# Side-chain replacements in a minibinder for biotin carboxyl carrier protein

The surface this binder covered in the models had two main parts. One was the target's N-terminal helix with the loop and strand that follow it, offering hydrophobic side chains and an open backbone edge. The other was a largely nonpolar patch formed by residues later in the chain. The target was the biotin carboxyl carrier protein of acetyl-CoA carboxylase from Lactobacillaceae, and the binder had 79 residues.

Target sequence: MLENEIEKLLDKFDHSSLTEMKVSDSGASVYFSKQKNASYHETPSVNSSTPDVQVNQKPSSKPKEPKPSVKINSAQGSKVKAPMVGIVYFAPDPHKPEFKKIGDHVDKGETICVIEAMKINNEIKSPVSGTISKRLVKNGSMVQYHQPIFDIKED

Starting binder: SMEYLVLFRVRRREMIRVILDILDELERNVKGKSMEVISVDEDYATIMIIFERLENLKRMMRILREKGYEYLYGSMPAN

Backbone model:
């Protein structure tokens, strides 16, 4: 990115309605913000120092009798659908192995992919126990809300 | 509250020109909250724009369609 391109971007950003913009190319990135004192350096504040606070609000408070869920006649497979729009990745980062592959068994609640949007990685967990029969999108592709990502053959 | 977003791809070599054009629309015709280039490969860059209101998402989708871009869109809870 040339210096004059950065200056044009800054000028246009300043006149736009955006409060934040990030432009990346070839490992270089430029960040623009109109936020005032609250947005001083987001240097990698290593917030991951210890997030042992895993408040899993999982009081399995799933009650006894939900409304009749008639999934019995849907095909034997269950589809895992994107709960949000973003970019799907099948590994936790590019240096690590994929969470799961076609043919792998998964348990209900196991992480099977992530969807990234705005620097937020949202782990997608299997809604059922079963075996992954198809992967319906490519790694790094865009997905939209409710787009199917996996077919899972339920146990 | 909900936030709305669009994702679209542009040729990598045209990325800056397209961003500048979109910024003009975000000045004149559409109120956006944020924009990010979320990935770049050899041929394409992927751009995400966040909006606070659905009508602005719809306006941007129309603009992208008129400019000939394919796009995906969605919503998410605001943090």
């Amino acid at each position: 990115m040339l210096e004059n391109e950065i200056e044009k971007l800054l000028d246009k950003f300043d006149h736009s309605s955006l409060t934040e913009m990030k432009v990346s190319d070839s490992g270089a990135s430029v960040y623009f913000s109109k936020q005032k004192n609250a947005s001083y350096h987001e240097t990698p504040s290593v917030n991951s120092s210890t997030p042992d606070v895993q408040v899993n609000q999982k009081p399995s408070s799933k009650p006894k009798e939900p409304k009749p869920s008639v999934k019995i006649n849907s095909a034997q497979g269950s589809k895992v659908k994107a709960p949000m729009v973003g970019i799907v990745y099948f590994a936790p980062d590019p240096h690590k192995p994929e969470f799961k592959k076609i043919g792998d068994h998964v348990d209900k609640g196991e992480t099977i992919c992530v969807i990234e949007a705005m620097k937020i990685n949202n782990e997608i967990k299997s809604p059922v126990s079963g075996t992954i029969s198809k992967r319906l999108v490519k790694n790094g592709s865009m997905v939209q809300y409710h787009q199917p990502i996996f077919d899972i053959k339920e146990d | 509250s909900m936030e709305y977003l669009v994702l679209f791809r542009v040729r990598r070599r045209e990325m800056i020109r397209v961003i500048l054009d979109i910024l003009d629309e975000l000045e004149r015709n559409v109120k956006g909250k944020s924009m990010e280039v979320i990935s770049v490969d050899e041929d394409y860059a992927t751009i995400m724009i966040i909006f606070e209101r659905l009508e602005n998402l719809k306006r941007m989708m129309r603009i992208l369609r008129e400019k000939g871009y394919e796009y995906l869109y969605g919503s998410m809870p605001a943090n």

The binder's first helix lay against the target's Leu9, Lys12 and Phe13, and its second strand paired with the target's backbone around Glu20 and Lys22. Its sheet also covered the patch formed by the target's Val85, Ile87, Met118 and Met142. All structures and outcomes here were computed, and none was checked by experiment. Each trial made two replacements in the best design so far and was compared with it.

Trial 1. For L5Q with E36D, predicted binding went down. The binder's Leu5, in the first strand, had rested on the target's Val85, and its Glu36, in the second, on the target's Lys22. The variant had no reliable pose, so its contacts could not be read. A polar glutamine may be a poor partner for valine, though the shorter aspartate could also have mattered.

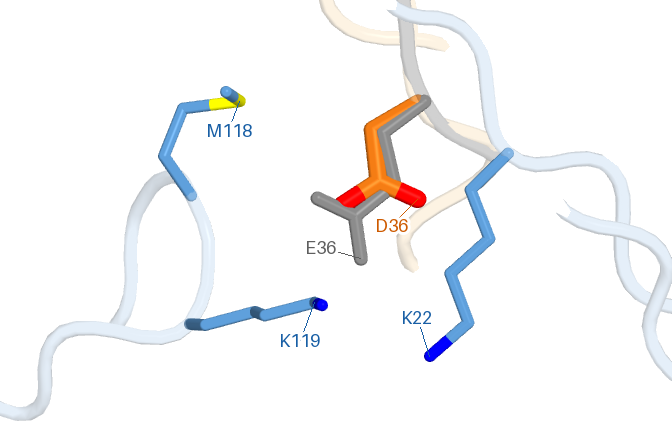
E36D laid onto the earlier design's pose near Lys22, Met118 and Lys119, with the old side chain gray, the new one orange and target residues blue. The close-ups each come from a single predicted structure, whose polar contacts are dashed; only those that persist from model to model count as bonds in the text.

Trial 2. Following L72F and Y73I, modelled binding was reduced. In the fourth strand, the binder's Leu72 had sat against the target's Met142, Val143 and Gln144, while its Tyr73 only grazed the target's Val85 and Gln144. The variant could not be placed with confidence. A phenyl ring may have been too bulky here, but its effect could not be separated from losing the tyrosine.

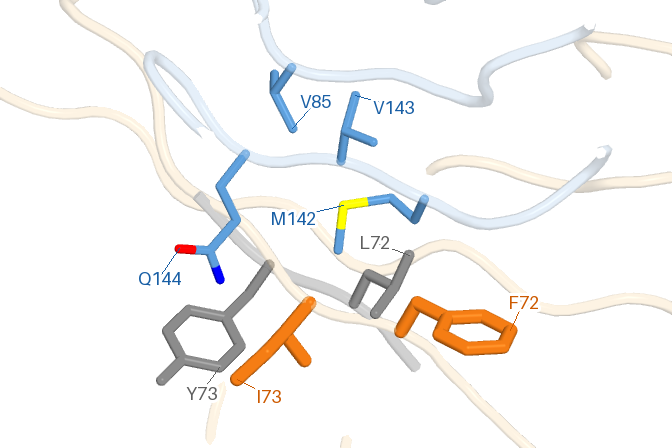
L72F and Y73I beside the target's Val85, Met142, Val143 and Gln144.

Trial 3. Once E27D and E36T were made, the binder was predicted to grip about as tightly as before. Its shorter Asp27, late in the first helix, still leaned on the target's His15, while its Thr36 hardly reached the target's Lys22. Neither glutamate seemed essential, and neither was replaced going forward.

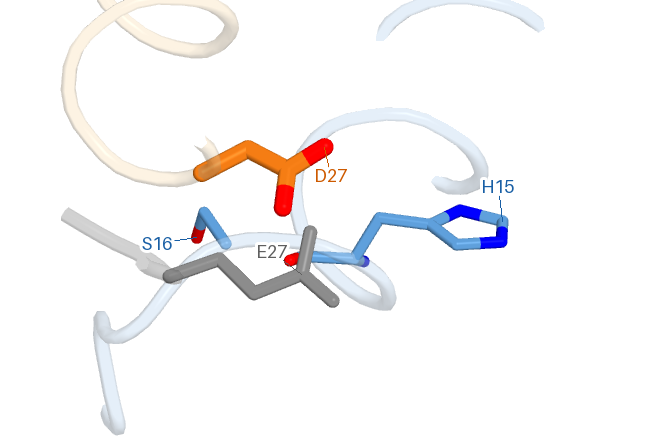
E27D next to the target's His15 and Ser16.

Trial 4. Given S34A and L72V, the model expected greatly improved binding. The binder's Ala34, in the second strand, lay against the target's Glu20 as serine had. Val72 kept the leucine's partners and added the target's Val85, and the binder's Met76 now met the target's Met118. A compact, strand-favoring valine may have let the sheet settle closer, although alanine could share the credit. Both replacements were carried forward.

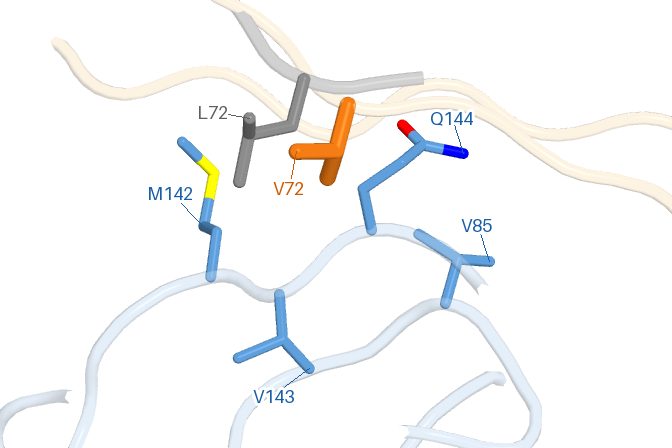
L72V among the target's Val85, Met142, Val143 and Gln144.

Trial 5. With L26I and V37N, predicted binding fell steeply. The binder's Leu26, in the first helix, had hydrogen-bonded through its backbone to the target's Ser17 and touched Leu18. Its Val37 had paired with the backbone of the target's Lys22 and rested on Val23. No dependable pose emerged. Asparagine is polar and less suited to strands than valine, so it may have unsettled the pairing.

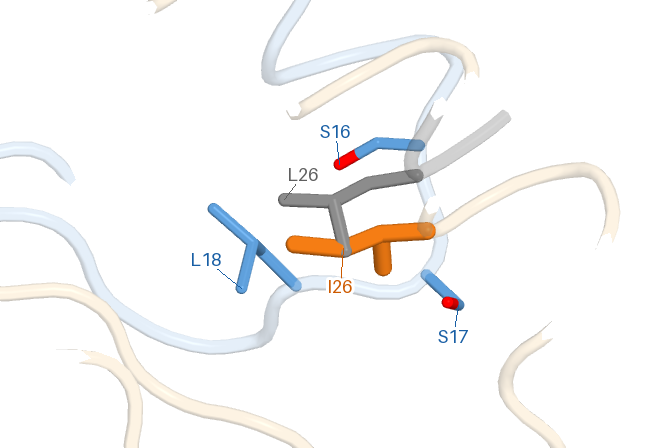
L26I near the target's Ser16, Ser17 and Leu18.

Trial 6. Following Y73T and P77N, computed binding was weaker. The backbone of the binder's Tyr73 had by now formed a hydrogen bond to the target's Gln144, whereas Thr73 only brushed that residue and Val85. Binder position 77, farther along the fourth strand, made no lasting contact in either form. The lost bond offered a plausible explanation.

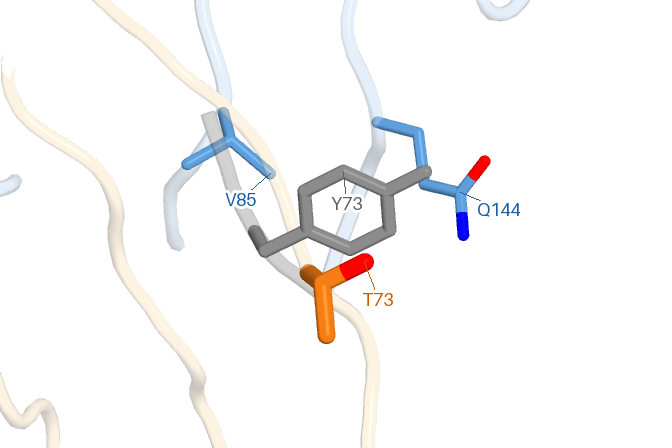
Y73T beside the target's Val85 and Gln144.

Trial 7. Once I38V and T46V were in place, the predicted grip tightened. The binder's Val38, in the second strand, still touched the target's Ile87, and its Val46, in the third, still touched the target's Ile87 and Met142. The partners were unchanged, but trading threonine's hydroxyl for a methyl group probably suited those greasy neighbors. Both valines joined the best design so far.

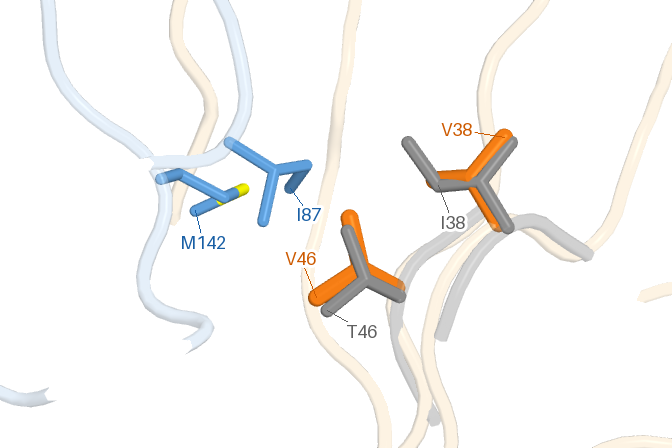
T46V and I38V against the target's Ile87 and Met142.

Trial 8. Given K31Q and A45K, the model expected stronger binding. In the third strand, the binder's Ala45 had made no sustained contact, but Lys45 formed a salt bridge with the target's Asp25 and a hydrogen bond to the backbone of Ser24. The binder's loop residue 31 largely withdrew from the target's Ser17, and its Glu36 shifted from the target's Lys22 to Met118. The new polar links were the likelier source of the gain. Both replacements were kept.

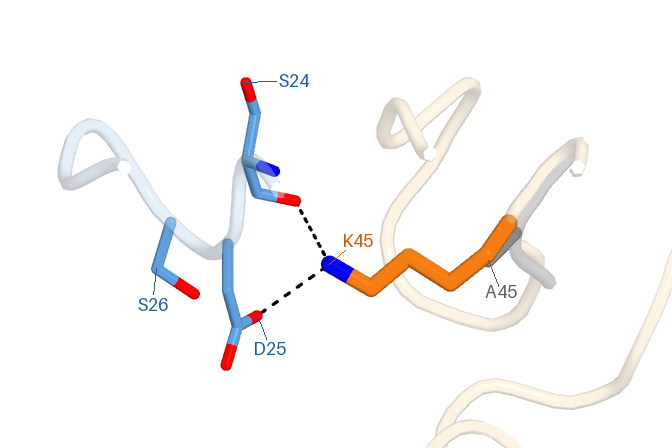
A45K near the target's Ser24, Asp25 and Ser26.

Trial 9. For E27T with K45Q, predicted binding stayed about level. The binder's Thr27 added hydrogen bonds to the backbone of the target's His15 and Ser16, while its Gln45 gave up the lysine's links to the target's Ser24 and Asp25. A gain may have offset a loss, or both may have mattered little. The pair was not adopted.

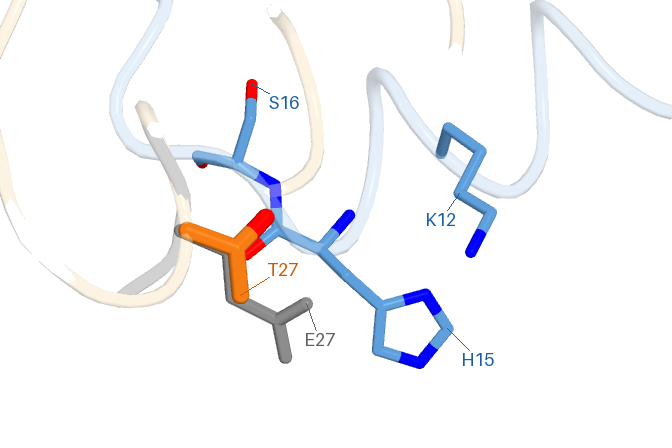
E27T beside the target's Lys12, His15 and Ser16.

Trial 10. Following D24E and V72I, modelled binding declined. The binder's Asp24, in the first helix, had formed a salt bridge with the target's Lys12, which Glu24 scarcely touched despite carrying the same charge. Ile72 kept all the valine's partners. The missing bridge was the most visible cause, though extra bulk at binder position 72 may have contributed.

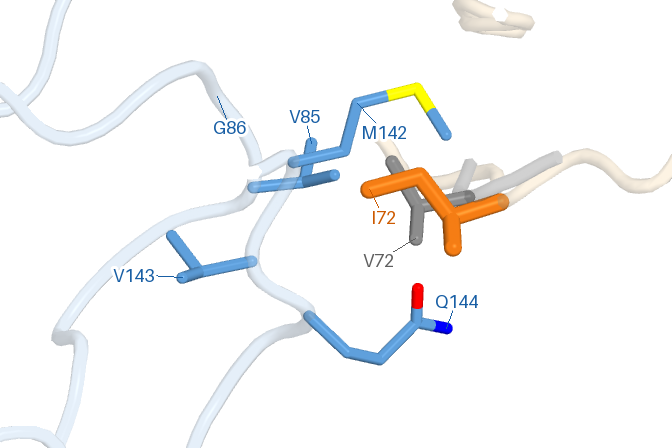
V72I among the target's Val85, Gly86, Met142, Val143 and Gln144.

Trial 11. Once I16F and K45H were made, the expected grip was much the same. In the first helix, the binder's Phe16 kept the target's Glu5 and Leu9 but exchanged Met1 for Lys8, and nearby helix contacts thinned. The binder's His45 offered the target's Asp25 a hydrogen bond in place of the salt bridge, which may have been enough. Neither replacement was retained.

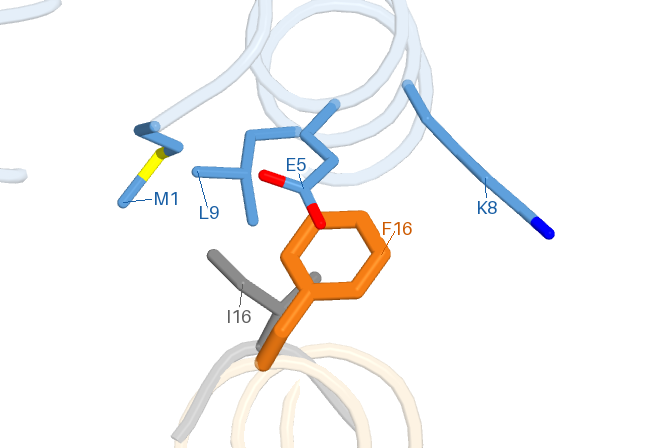
I16F against the target's Met1, Glu5, Lys8 and Leu9.

Trial 12. Given V46T and Y73W, the model expected poorer binding. The binder's Trp73 preserved the backbone hydrogen bond to the target's Gln144. Thr46 still touched the target's Ile87 and Met142 but brought a hydroxyl back to that patch, and the binder's Val40 lost the target's Ile87. Together with trial 7, this suggested a preference for valine over threonine, though neither trial tested it alone.

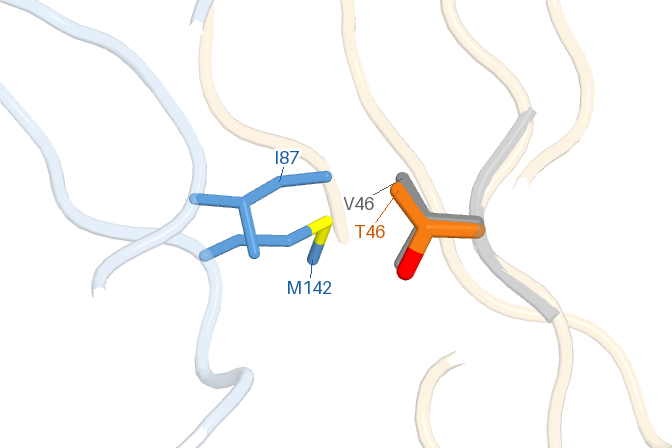
V46T against the target's Ile87 and Met142.

Trial 13. With I16V and E70K, predicted binding hardly moved. The binder's smaller Val16 held the target's Met1 and Glu5 but no longer reached Leu9. Its loop residue 70 only skimmed the target's Met142, whichever charge it carried. Position 16 thus seemed to accept hydrophobic side chains of quite different sizes. The best design so far stood.

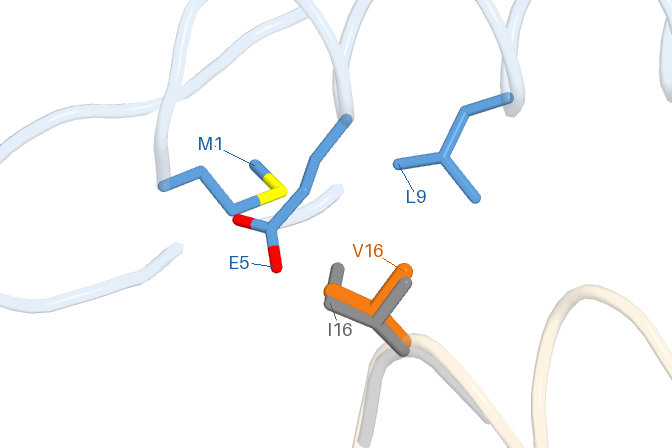
I16V near the target's Met1, Glu5 and Leu9.

Trial 14. Following L20W and V38N, computed binding was sharply reduced. Midway along the first helix, the binder's Leu20 had nestled against the target's Lys8, Leu9 and Lys12. Trp20 met only the lysines, and the binder's Met15 and Ile16 lost contacts too, as though the large ring propped the helices apart. The binder's Asn38 lost valine's faint contact with the target's Ile87 and Tyr89, and may also have weakened its own strand.

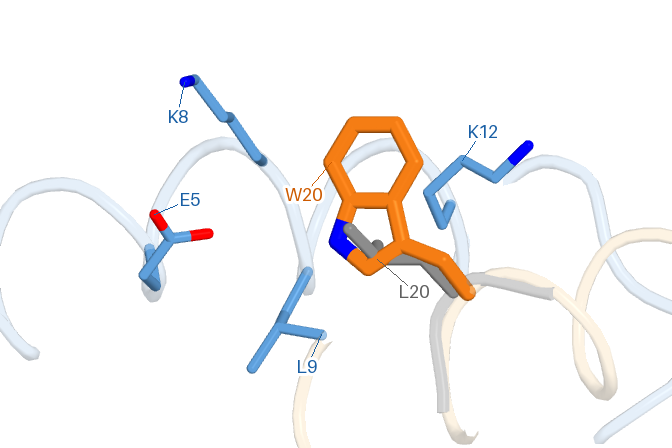
L20W beside the target's Glu5, Lys8, Leu9 and Lys12.

Trial 15. Once I19L and G32H were made, the predicted grip became far looser. The binder's Leu19, in the first helix, added the target's Met21 to Leu9 and Val23, and its loop residue His32 added the target's Leu18. However, the binder's Leu23 lost the target's Phe13 and Leu18, and its Leu26 lost a backbone bond to the target's Ser17. Either replacement may have displaced the helix end, so that the new contacts cost more useful ones.

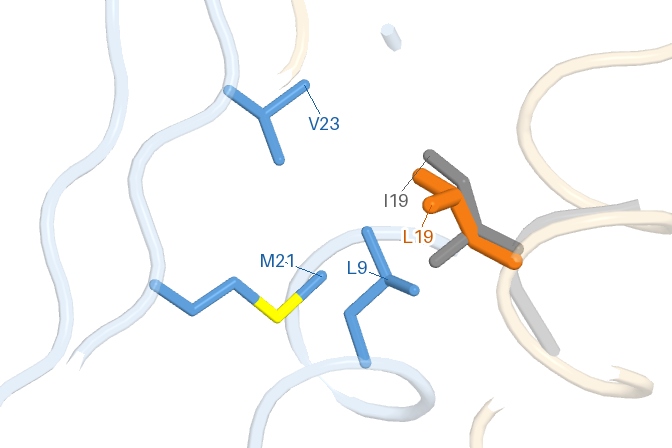
I19L among the target's Leu9, Met21 and Val23.

Trial 16. Given L26I and E36S, the model expected essentially unaltered binding. The binder's Ile26 lay against the target's Ser16 and Leu18 but lost the backbone bonds to Ser17, while its Ser36 still touched the target's Met118. That L26I was tolerated here pointed to V37N as the main problem in trial 5, although the surrounding design had since changed. Neither replacement was kept.

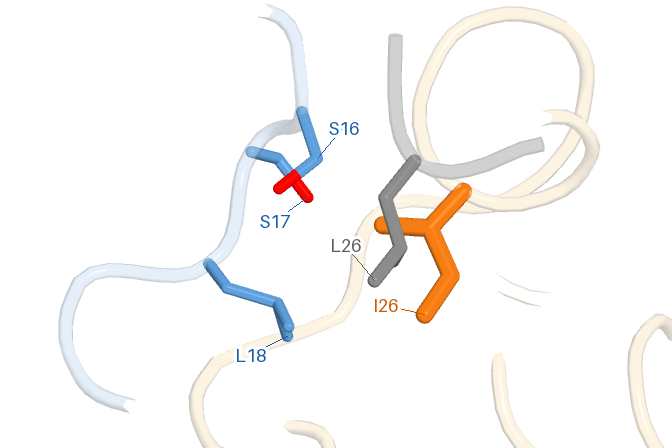
L26I against the target's Ser16, Ser17 and Leu18.

Trial 17. For L5N with L20V, predicted binding dropped a long way. The binder's Asn5 made no stable contact where leucine had covered the target's Val85, and its Val20 fell short of the target's Leu9. The pose shifted, pulling the binder's Leu7 off the target's Gly86 and Met142, and its Val40 off the target's Ile87. Both parts of the interface lost hydrophobic contact, probably compounding the damage.

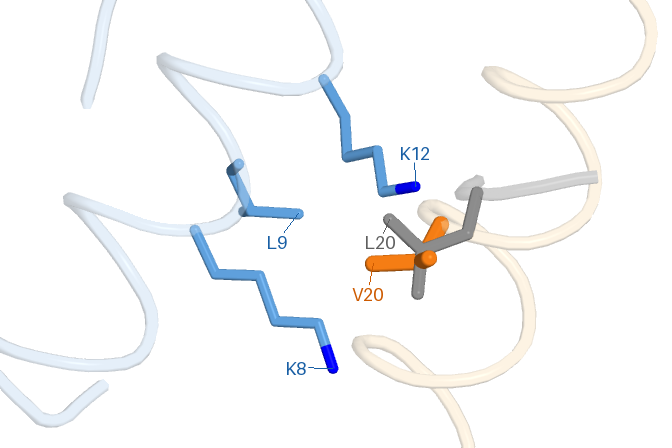
L20V near the target's Lys8, Leu9 and Lys12.

Trial 18. Following L7V and L20Y, modelled binding was diminished. In the first strand, the binder's shorter Val7 kept the target's Met142 but lost Gly86. Tyr20 retained the leucine's partners and added a hydrogen bond to the target's Glu5, yet the binder's Met15 and Ile16 lost the same contacts as in trial 14. An aromatic ring here may again have crowded the helices.

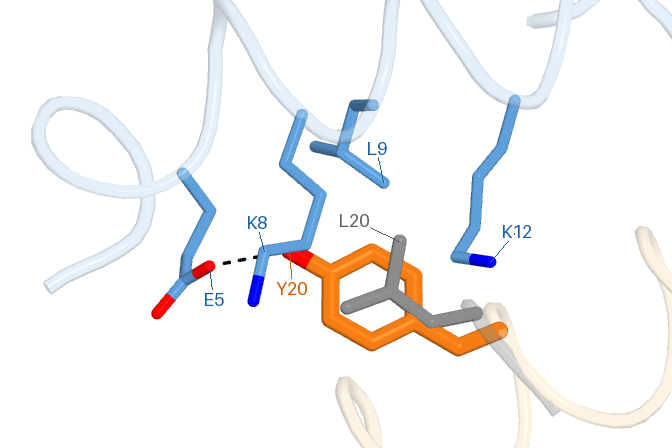
L20Y beside the target's Glu5, Lys8, Leu9 and Lys12.

The best design overall came from trial 8 and carried K31Q, S34A, I38V, A45K, T46V and L72V. Its interface was modelled with confidence, and it was predicted to bind far better than the starting design.

Final binder: SMEYLVLFRVRRREMIRVILDILDELERNVQGKAMEVVSVDEDYKVIMIIFERLENLKRMMRILREKGYEYVYGSMPAN

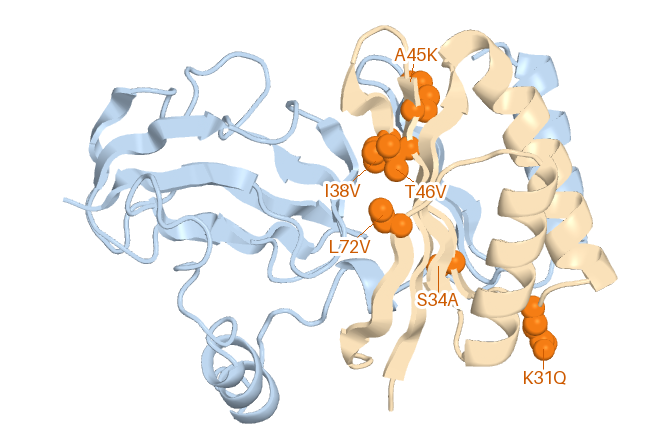
The whole final complex, with the target pale blue, the binder pale orange and side chains that differ from the start as orange spheres.

What did this target want from a binder? Because replacements came in pairs, preferences at single positions remained inferences. Along the target's N-terminal helix and strand, the predictions favored an aliphatic face made of the binder's Ile19, Leu20 and Leu23, with Asp24 meeting the target's Lys12. They also favored a short glycine-containing turn at binder position 32, followed by a strand in which Met35 and Val37 paired with the target's backbone.

Over the target's Val85, Ile87 and Met142, the predictions favored leucines at binder positions 5 and 7 and compact valines at 46 and 72, with Tyr73 alongside. Lysine or histidine at binder position 45 suited the target's Asp25, while binder positions 16, 27, 36 and 70 allowed some variety.

The replacements to avoid, going by the same predictions, were polar side chains at binder positions 5, 37, 38 and 46, rings or a shorter side chain at 20, and added bulk at 32 or 72. A new contact was no guarantee of better predicted binding when neighboring residues lost theirs.